The target is a probable zinc-binding domain-containing protein: MSTGGHSVSYQDKTIKCRDCGQDFVFSASEQQFFAEKGFTNEPKRCPTCRRAKRDSTSSAQGNQRTW

The starting binder is a nanobody, numbered sequentially rather than by an antibody scheme: QVQLVESGGGLVQAGGSLRLSCAASGSISSDNTMGWYRQAPGKERELVAAITSSDLEIYADSVKGRFTISRDNAKNTVYLQMNSLKPEDTAVYYCNFRAFSYASGRLLSRDYWGKGTPVTVSS

Here is the predicted structure of the unmutated complex.
């Protein structure tokens, strides 16, 4: 069992996109940045669907932009 | 190795809007996060908003719903649309580029900063 805390090395994490169902990566660099800034939420959409939602202009359904 | 050029700051009345731009040039790594920080006199620099290379957006609670960050990867440029501005938003706004890389199996990061662009919101 490793020691807890800041010494945890981040590794890419695979997440299932809520829109298209494809796996995408929440990268080690993104995880480190989130932890540094105190954000605990993980992304729910893959980059492709994330961008498509922004481009579609019908994204008014989501008031929280990119979450 | 990364140079940042900010623009778009200035003086605006409360309730007004401004759009900040920051163009990055030089050795642009593909794994990066760009963002905006601000610093008012006598206060510490604080995160305002950031956007990752995969278009994940992060906002400080104080600006959620009012500010929107976006990026144009073809131009290596980040934008901050600031709406419904308040006097409390008065600060120098700094563009940040954080480059990530691996060395010896470890994830490393380096920050590059712009010179800052002043924003003043009058009541």
């Amino acid at each position: 069992m490793s020691t807890g805390g800041h010494s945890v090395s981040y590794q890419d994490k695979t997440i299932k996109c809520r829109d298209c169902g494809q796996d995408f990566v929440f990268s080690a660099s993104e995880q480190q940045f989130f932890a540094e800034k105190g954000f605990t939420n993980e992304p729910k959409r893959c980059p492709t669907c994330r961008r498509a939602k922004r481009d579609s202009t019908s994204s008014a359904q989501g008031n929280q932009r990119t979450w | 190795q990364v140079q940042l050029v900010e623009s778009g700051g200035g003086l605006v009345q409360a309730g007004g809007s401004l759009r900040l731009s920051c163009a990055a040039s030089g050795s642009i790594s593909s794994d990066n996060t760009m963002g905006w920080y601000r610093q008012a006199p006598g206060k510490e620099r604080e995160l305002v908003a950031a956007i990752t290379s995969s278009d994940l957006e992060i906002y400080a609670d104080s600006v959620k719903g009012r500010f929107t960050i976006s990026r144009d990867n073809a131009k290596n440029t980040v934008y901050l649309q600031m709406n419904s501005l308040k006097p409390e938003d008065t600060a120098v706004y700094y563009c940040n580029f954080r480059a990530f890389s691996y060395a010896s199996g470890r994830l490393l990061s380096r920050d590059y900063w712009g010179k800052g662009t002043p924003v003043t919101v009058s009541s």

Every structure and every shift in binding described here is computed, not measured.

## Step 1: Leu56→Gln + Ser109→Thr

The binder's Leu56 nestles among target residues Phe26, Glu30, Phe34, Pro43 and Arg50, while its Ser109 only grazes target Gln32. The model says this pair of changes weakens the interface, so the starting design remains our template, the best design so far.

Gln56 keeps target Pro43 and hydrogen-bonds to Arg50, but loses both phenylalanines, and the binder shifts. A polar amide probably suits this greasy pocket poorly, though the two changes aren't tested separately.

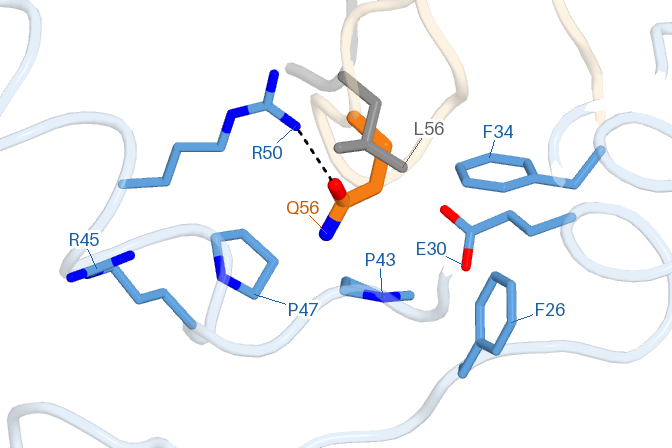
Leu56→Gln, with the old side chain gray, the new one orange, and target residues including Phe26, Phe34, Pro43 and Arg50 blue. Each close-up shows one of several predicted models, with close polar atoms joined by dashes; some don't hold up in repeat predictions, and the text doesn't count them.

## Step 2: Asp31→Val + Leu107→Gly

The binder's Asp31 hydrogen-bonds to target Ser29, and its Leu107 rests on target Ala28, Ser29 and Gln32. This pair goes down as a predicted regression from the template.

The model can't place the binder with confidence, so there are no new contacts to read. Removing either the hydrogen-bonding group or the leucine side chain could be responsible.

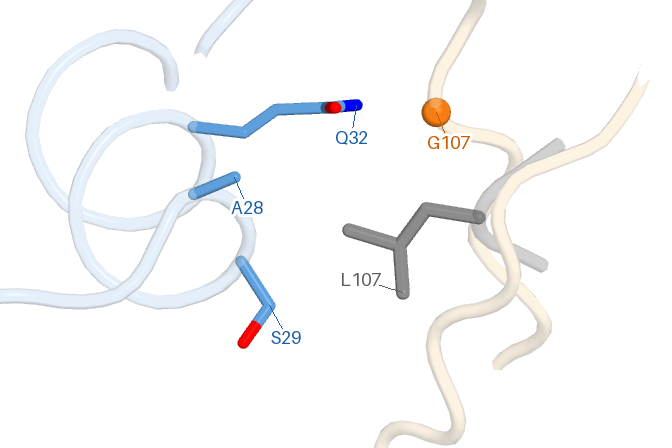
Leu107→Gly beside target Ala28, Ser29 and Gln32.

## Step 3: Thr33→Val + Ile58→Leu

The binder's Thr33 touches target Phe33, and its Ile58 lies against target Phe33, Phe34 and Phe39. In a word, the prediction is "better", and both changes enter the template.

The new residues keep the same partners. Valine swaps a hydroxyl for a methyl and leucine moves a branch, so either may fit this aromatic patch more comfortably.

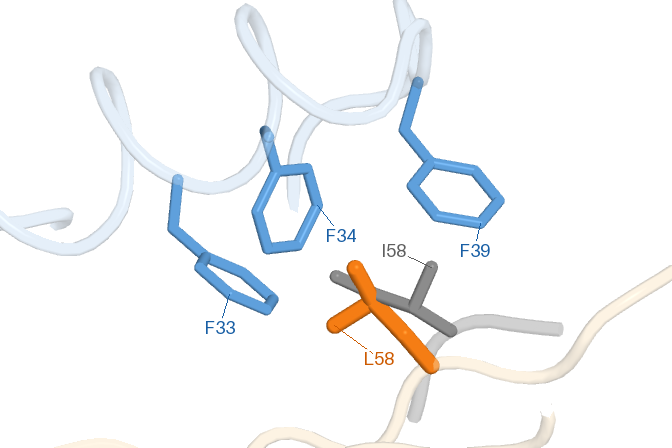
Ile58→Leu against target Phe33, Phe34 and Phe39.

## Step 4: Leu56→Ile + Tyr102→Arg

The binder's Leu56 now contacts target Phe26, Phe34, Pro43 and Arg50, while its Tyr102 just brushes target Ala28. The computed outcome is a more stable complex, and both changes carry forward.

Ile56 keeps those partners and adds target Glu30 and Trp67, whereas Arg102 only skims target Tyr10 and Ala28. A snugger pocket is plausible, but this step alone can't assign the credit.

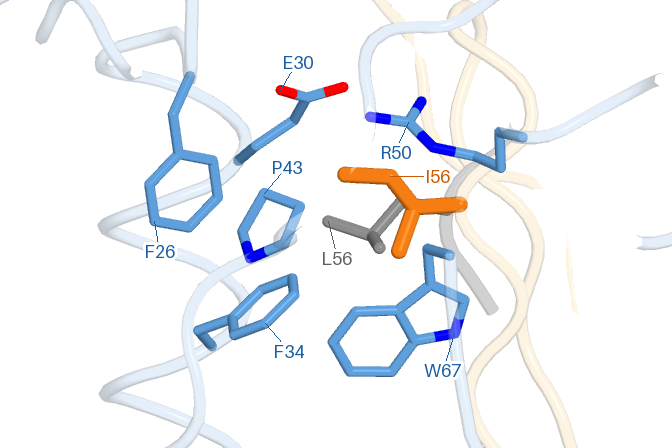
Leu56→Ile among target Phe26, Glu30, Phe34, Pro43, Arg50 and Trp67.

## Step 5: Leu107→Asn

The binder's Leu107 covers target Ala28, Ser29 and Gln32. Introduced here, asparagine is a setback for predicted binding.

It makes only glancing contact with target Tyr10, Ala28 and Gln32, suggesting that this patch prefers a nonpolar side chain lying against it.

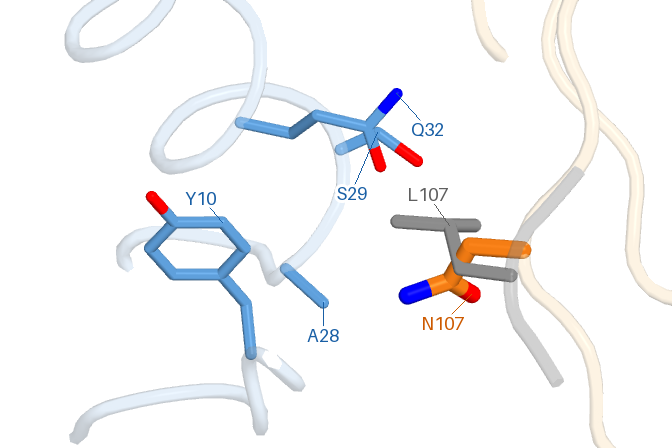
Leu107→Asn near target Tyr10, Ala28, Ser29 and Gln32.

## Step 6: Leu58→Glu

The binder's Leu58 meets four target aromatics: Phe33, Phe34, Phe39 and Trp67. According to the model, glutamate weakens the interface.

Only the contacts with target Phe34 and Phe39 survive. Tucking a charge among these rings probably costs hydration with little in return.

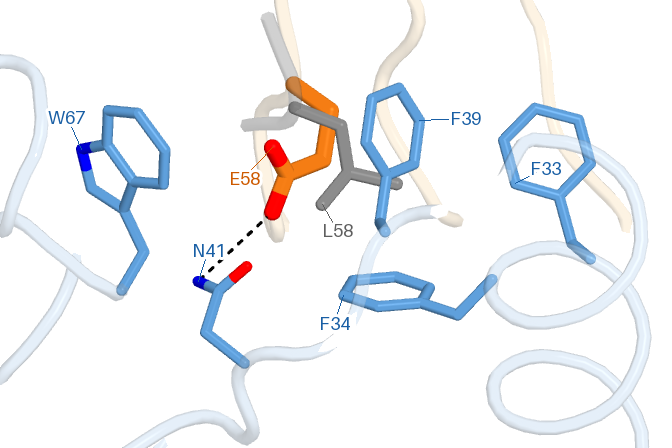
Leu58→Glu with target Phe33, Phe34, Phe39 and Trp67.

## Step 7: Asp55→Tyr + Arg98→Ile

The binder's Asp55 forms salt bridges with target Arg51 and Arg54. Its Arg98 bridges to target Glu36 and leans on Phe33, though it sits near the like-charged Lys37. Against the template, the pair is a predicted step backward.

Tyr55 hardly reaches target Pro47, Ile98 keeps only target Phe33, and the binder moves. The lost salt bridges likely outweigh any relief from repulsion, but neither change can be blamed alone.

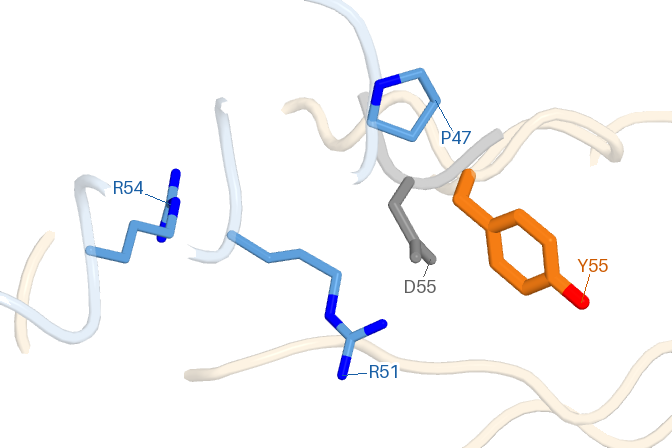
Asp55→Tyr near target Pro47, Arg51 and Arg54.

## Step 8: Ile56→Phe

The binder's Ile56 is surrounded by target Phe26, Glu30, Phe34, Pro43, Arg50 and Trp67. My one-word summary of the prediction for phenylalanine is "worse".

The ring reaches target Phe24 but gives up Arg50 and Trp67. It may be too bulky and flat to sit as isoleucine does.

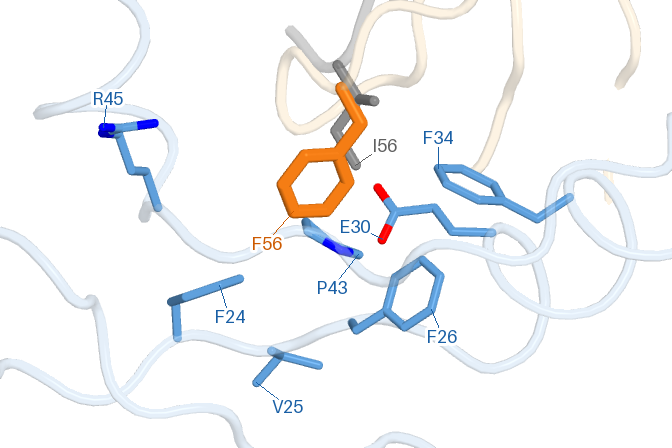
Ile56→Phe among target Phe24, Phe26, Glu30, Phe34 and Pro43.

## Step 9: Ile56→Met

Methionine replaces the binder's Ile56 in that same aromatic-lined pocket. The modelled result is a less stable complex.

Met56 misses target Glu30 and Trp67. Elsewhere, binder Leu47 leaves target Phe39, and binder Asp55 loses its bridge to target Arg54. A flexible, unbranched chain may brace the loop less well.

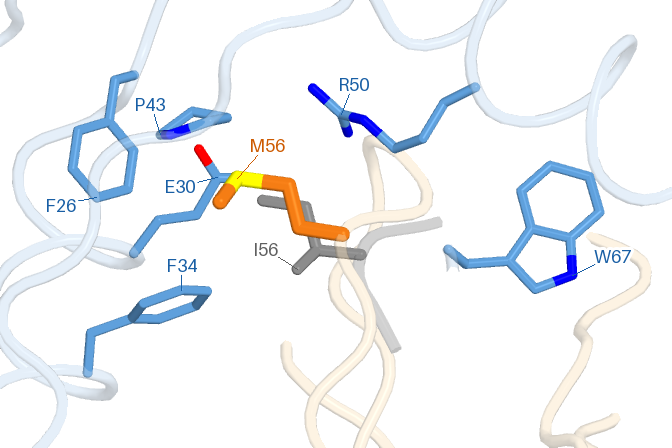
Ile56→Met with target Phe26, Glu30, Phe34, Pro43, Arg50 and Trp67.

## Step 10: Leu107→Ile

The binder's Leu107 still lies across target Ala28, Ser29 and Gln32. In its place, isoleucine is about neutral for predicted binding, and the template keeps leucine.

The same three contacts persist, so this patch seems to care more about nonpolar bulk than about branching.

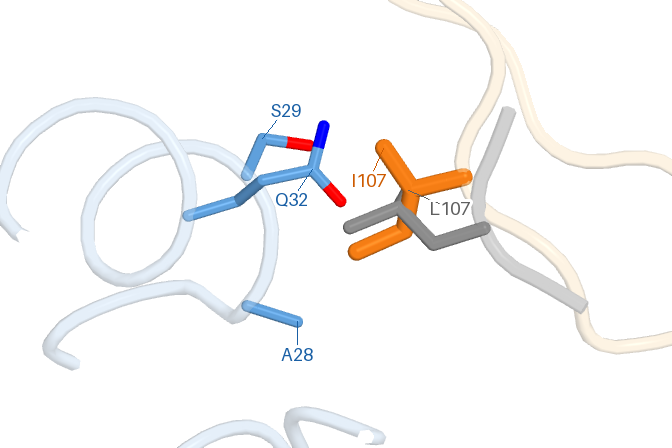
Leu107→Ile against target Ala28, Ser29 and Gln32.

## Step 11: Ser54→Thr

The binder's Ser54 hydrogen-bonds to target Glu30 and Arg50, with a backbone bond to Arg50 too. The model says threonine strengthens the interface, and it joins the template.

Thr54 preserves those bonds and adds contact with target Pro47. Its extra methyl likely supplies the gain, even though binder Asp55 loses its bridge to target Arg54.

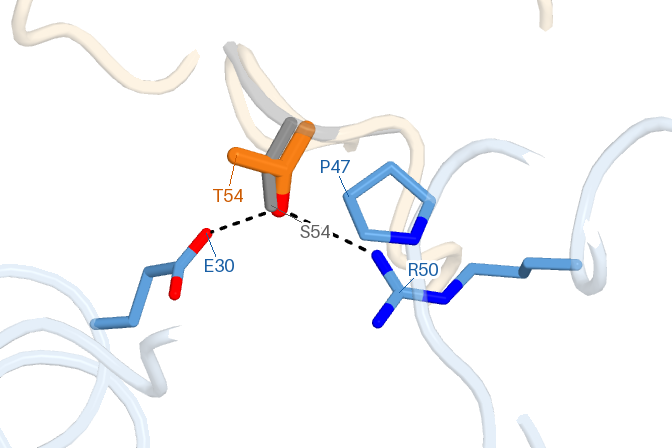
Ser54→Thr beside target Glu30, Pro47 and Arg50.

## Step 12: Glu57→Asp

The binder's Glu57 lies along target Arg54, forming a salt bridge, and has a backbone hydrogen bond to target Trp67. Aspartate registers as a predicted improvement on the template and is kept.

Asp57 retains both polar links, and binder Asp55 regains its bridge to target Arg54. The shorter acid may let the two neighbours share that arginine.

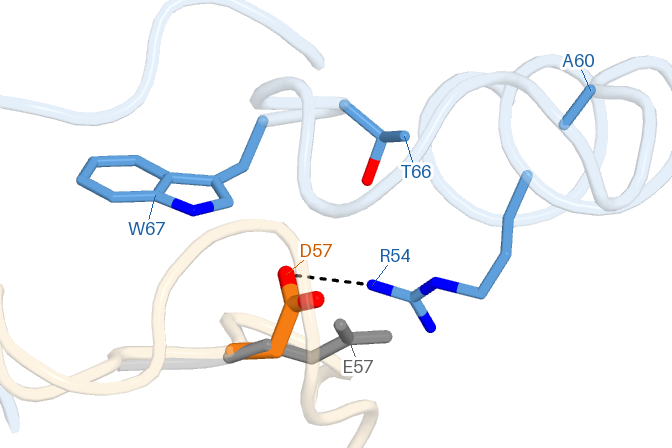
Glu57→Asp near target Arg54, Thr66 and Trp67.

## Step 13: Thr54→Ser + Ile56→Leu

The binder's Thr54 bonds to target Glu30 and Arg50 and touches Pro47, while its Ile56 now contacts target Phe34, Pro43, Arg50 and Trp67. Put briefly, the prediction for restoring both original residues is "far worse".

Ser54 keeps the hydrogen bonds but loses target Pro47, Leu56 adds target Phe26, and binder Leu47 comes off target Phe39. Both changes remove a branch next to the backbone, which may loosen the loop.

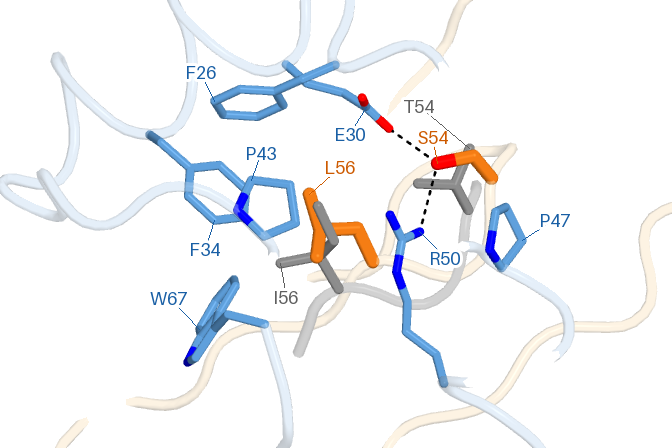
Thr54→Ser + Ile56→Leu with target Phe26, Glu30, Phe34, Pro47 and Arg50.

## Step 14: Ile56→Val + Arg106→Gln

The binder's Ile56 spans its pocket from target Phe34 to Trp67, while its Arg106 has no lasting target contact. The computed outcome is a greatly destabilized complex.

Gln106 finds no steady partner either, and binder Val56, Asp57 and Leu58 all lose target Trp67. Valine has the branch but may be a carbon too short, although an effect from Gln106 can't be excluded.

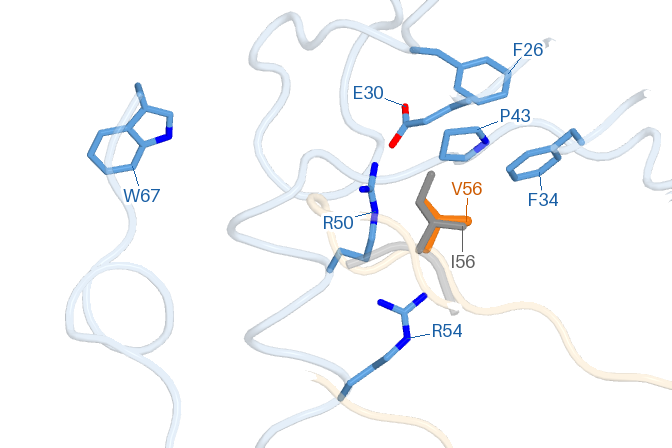
Ile56→Val with target Phe34, Pro43, Arg50 and Trp67.

## Step 15: Ile56→Leu

This time only the binder's Ile56 changes, amid target Phe34, Pro43, Arg50 and Trp67. Introduced alone, leucine is a major setback for predicted binding.

It keeps all four partners and adds target Phe26, while binder Leu47 again loses target Phe39. These contacts don't explain so large a drop, but the step does isolate a preference for isoleucine, presumably for its shape.

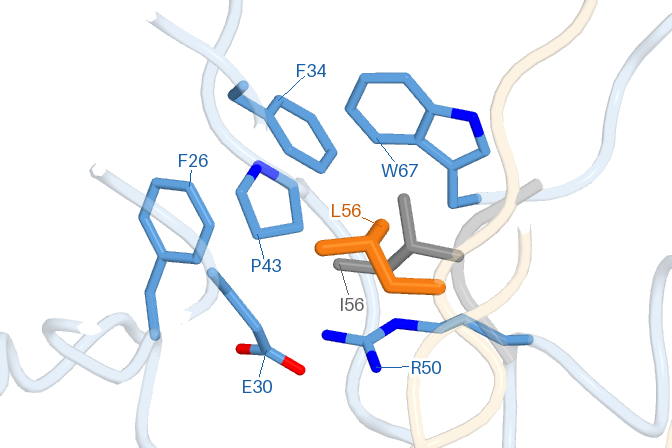
Ile56→Leu among target Phe26, Phe34, Pro43, Arg50 and Trp67.

## Step 16: Tyr59→His

The binder's Tyr59 makes only faint contact with target Phe39. The model says histidine weakens the interface sharply.

His59 has no persistent target contact, and other links go missing: binder Leu47 to target Phe39, binder Leu58 to target Trp67, and binder Asp55's backbone bond to target Arg54. The tyrosine may support the binding surface from behind.

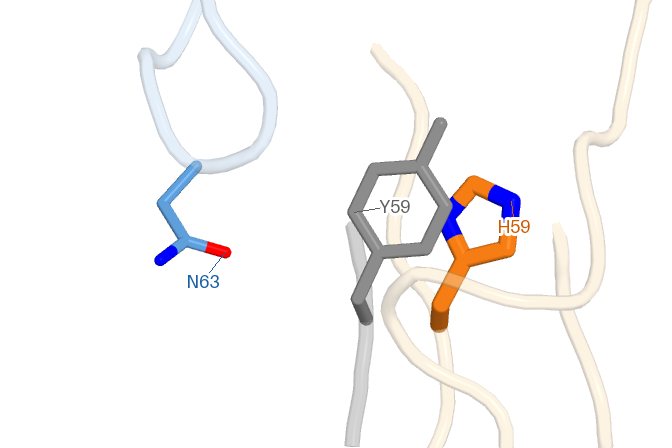
Tyr59→His with target Asn63.

## Step 17: Asp57→Val + Leu58→Phe

The binder's Asp57 links to target Arg54 and Trp67, and its Leu58 meets target Phe33, Phe34, Phe39 and Trp67. This pair goes down as a large predicted regression from the template.

Val57 touches target Arg54 without a salt bridge, Phe58 keeps the three phenylalanines, and binder positions 56 to 58 all let go of target Trp67. Lost charge, added bulk or both could be the cause.

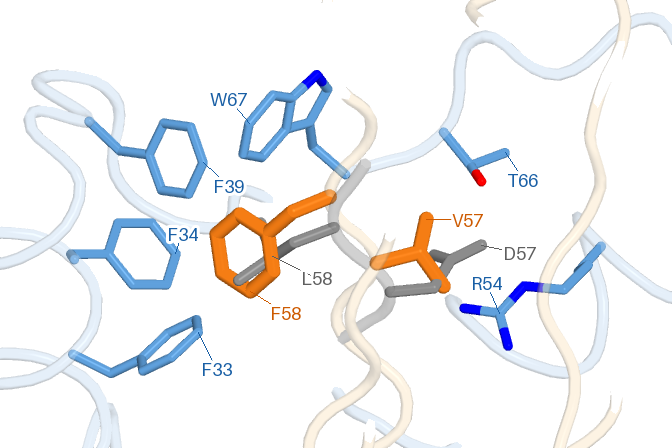
Asp57→Val + Leu58→Phe with target Phe33, Phe34, Phe39, Arg54 and Trp67.

## Step 18: Ala50→Leu + Ile56→Met

The binder's Ala50 sits against target Phe33, and its Ile56 against target Phe34, Pro43, Arg50 and Trp67. The word for this prediction is "worse".

Leu50 keeps target Phe33, and Met56 adds target Phe26 and Glu30. However, binder Leu47 loses target Lys37 and Phe39, and binder Thr52 loses its hydrogen bond to target Glu30. Crowding is possible, but methionine already fares worse alone, so Leu50's role is unclear.

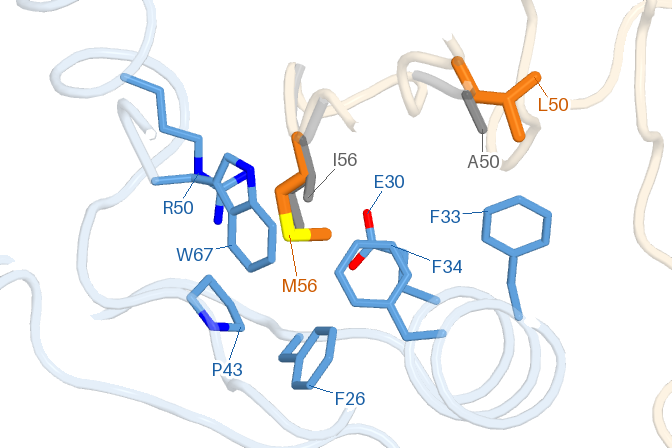
Ala50→Leu + Ile56→Met with target Phe26, Glu30, Phe33, Phe34 and Trp67.

## What this target wants

The best design is the template from step 12: QVQLVESGGGLVQAGGSLRLSCAASGSISSDNVMGWYRQAPGKERELVAAITSTDIDLYADSVKGRFTISRDNAKNTVYLQMNSLKPEDTAVYYCNFRAFSRASGRLLSRDYWGKGTPVTVSS

It carries Thr33→Val + Ser54→Thr + Leu56→Ile + Glu57→Asp + Ile58→Leu + Tyr102→Arg. Its interface is modelled confidently, and its predicted binding is far better than the starting design's.

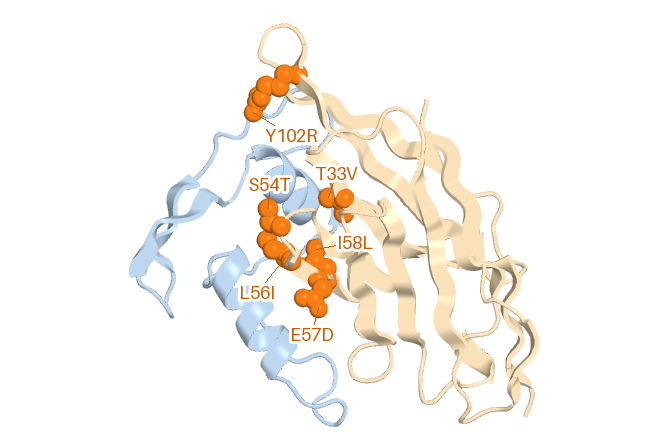
The whole final complex, with the target pale blue, the binder pale orange and the side chains that differ from the start as orange spheres.

The predictions favor an interface built around the binder's CDR2 loop. Position 56 wants isoleucine in the target's hydrophobic pocket, where leucine, methionine and phenylalanine each do worse. Threonine at 54 combines hydrogen bonds with nonpolar contact, aspartates at 55 and 57 pair with the target's arginines, and leucine at 58 suits its aromatic patch. Binder Tyr59 is worth keeping despite its slight contact.

Outside that loop, the favored design sets binder Val33 against target Phe33 and binder Arg98 against target Glu36, and accepts either leucine or isoleucine at binder position 107. The predictions argue against putting polar side chains on the nonpolar patches, removing salt bridges, or loosening the hold on target Phe39 and Trp67.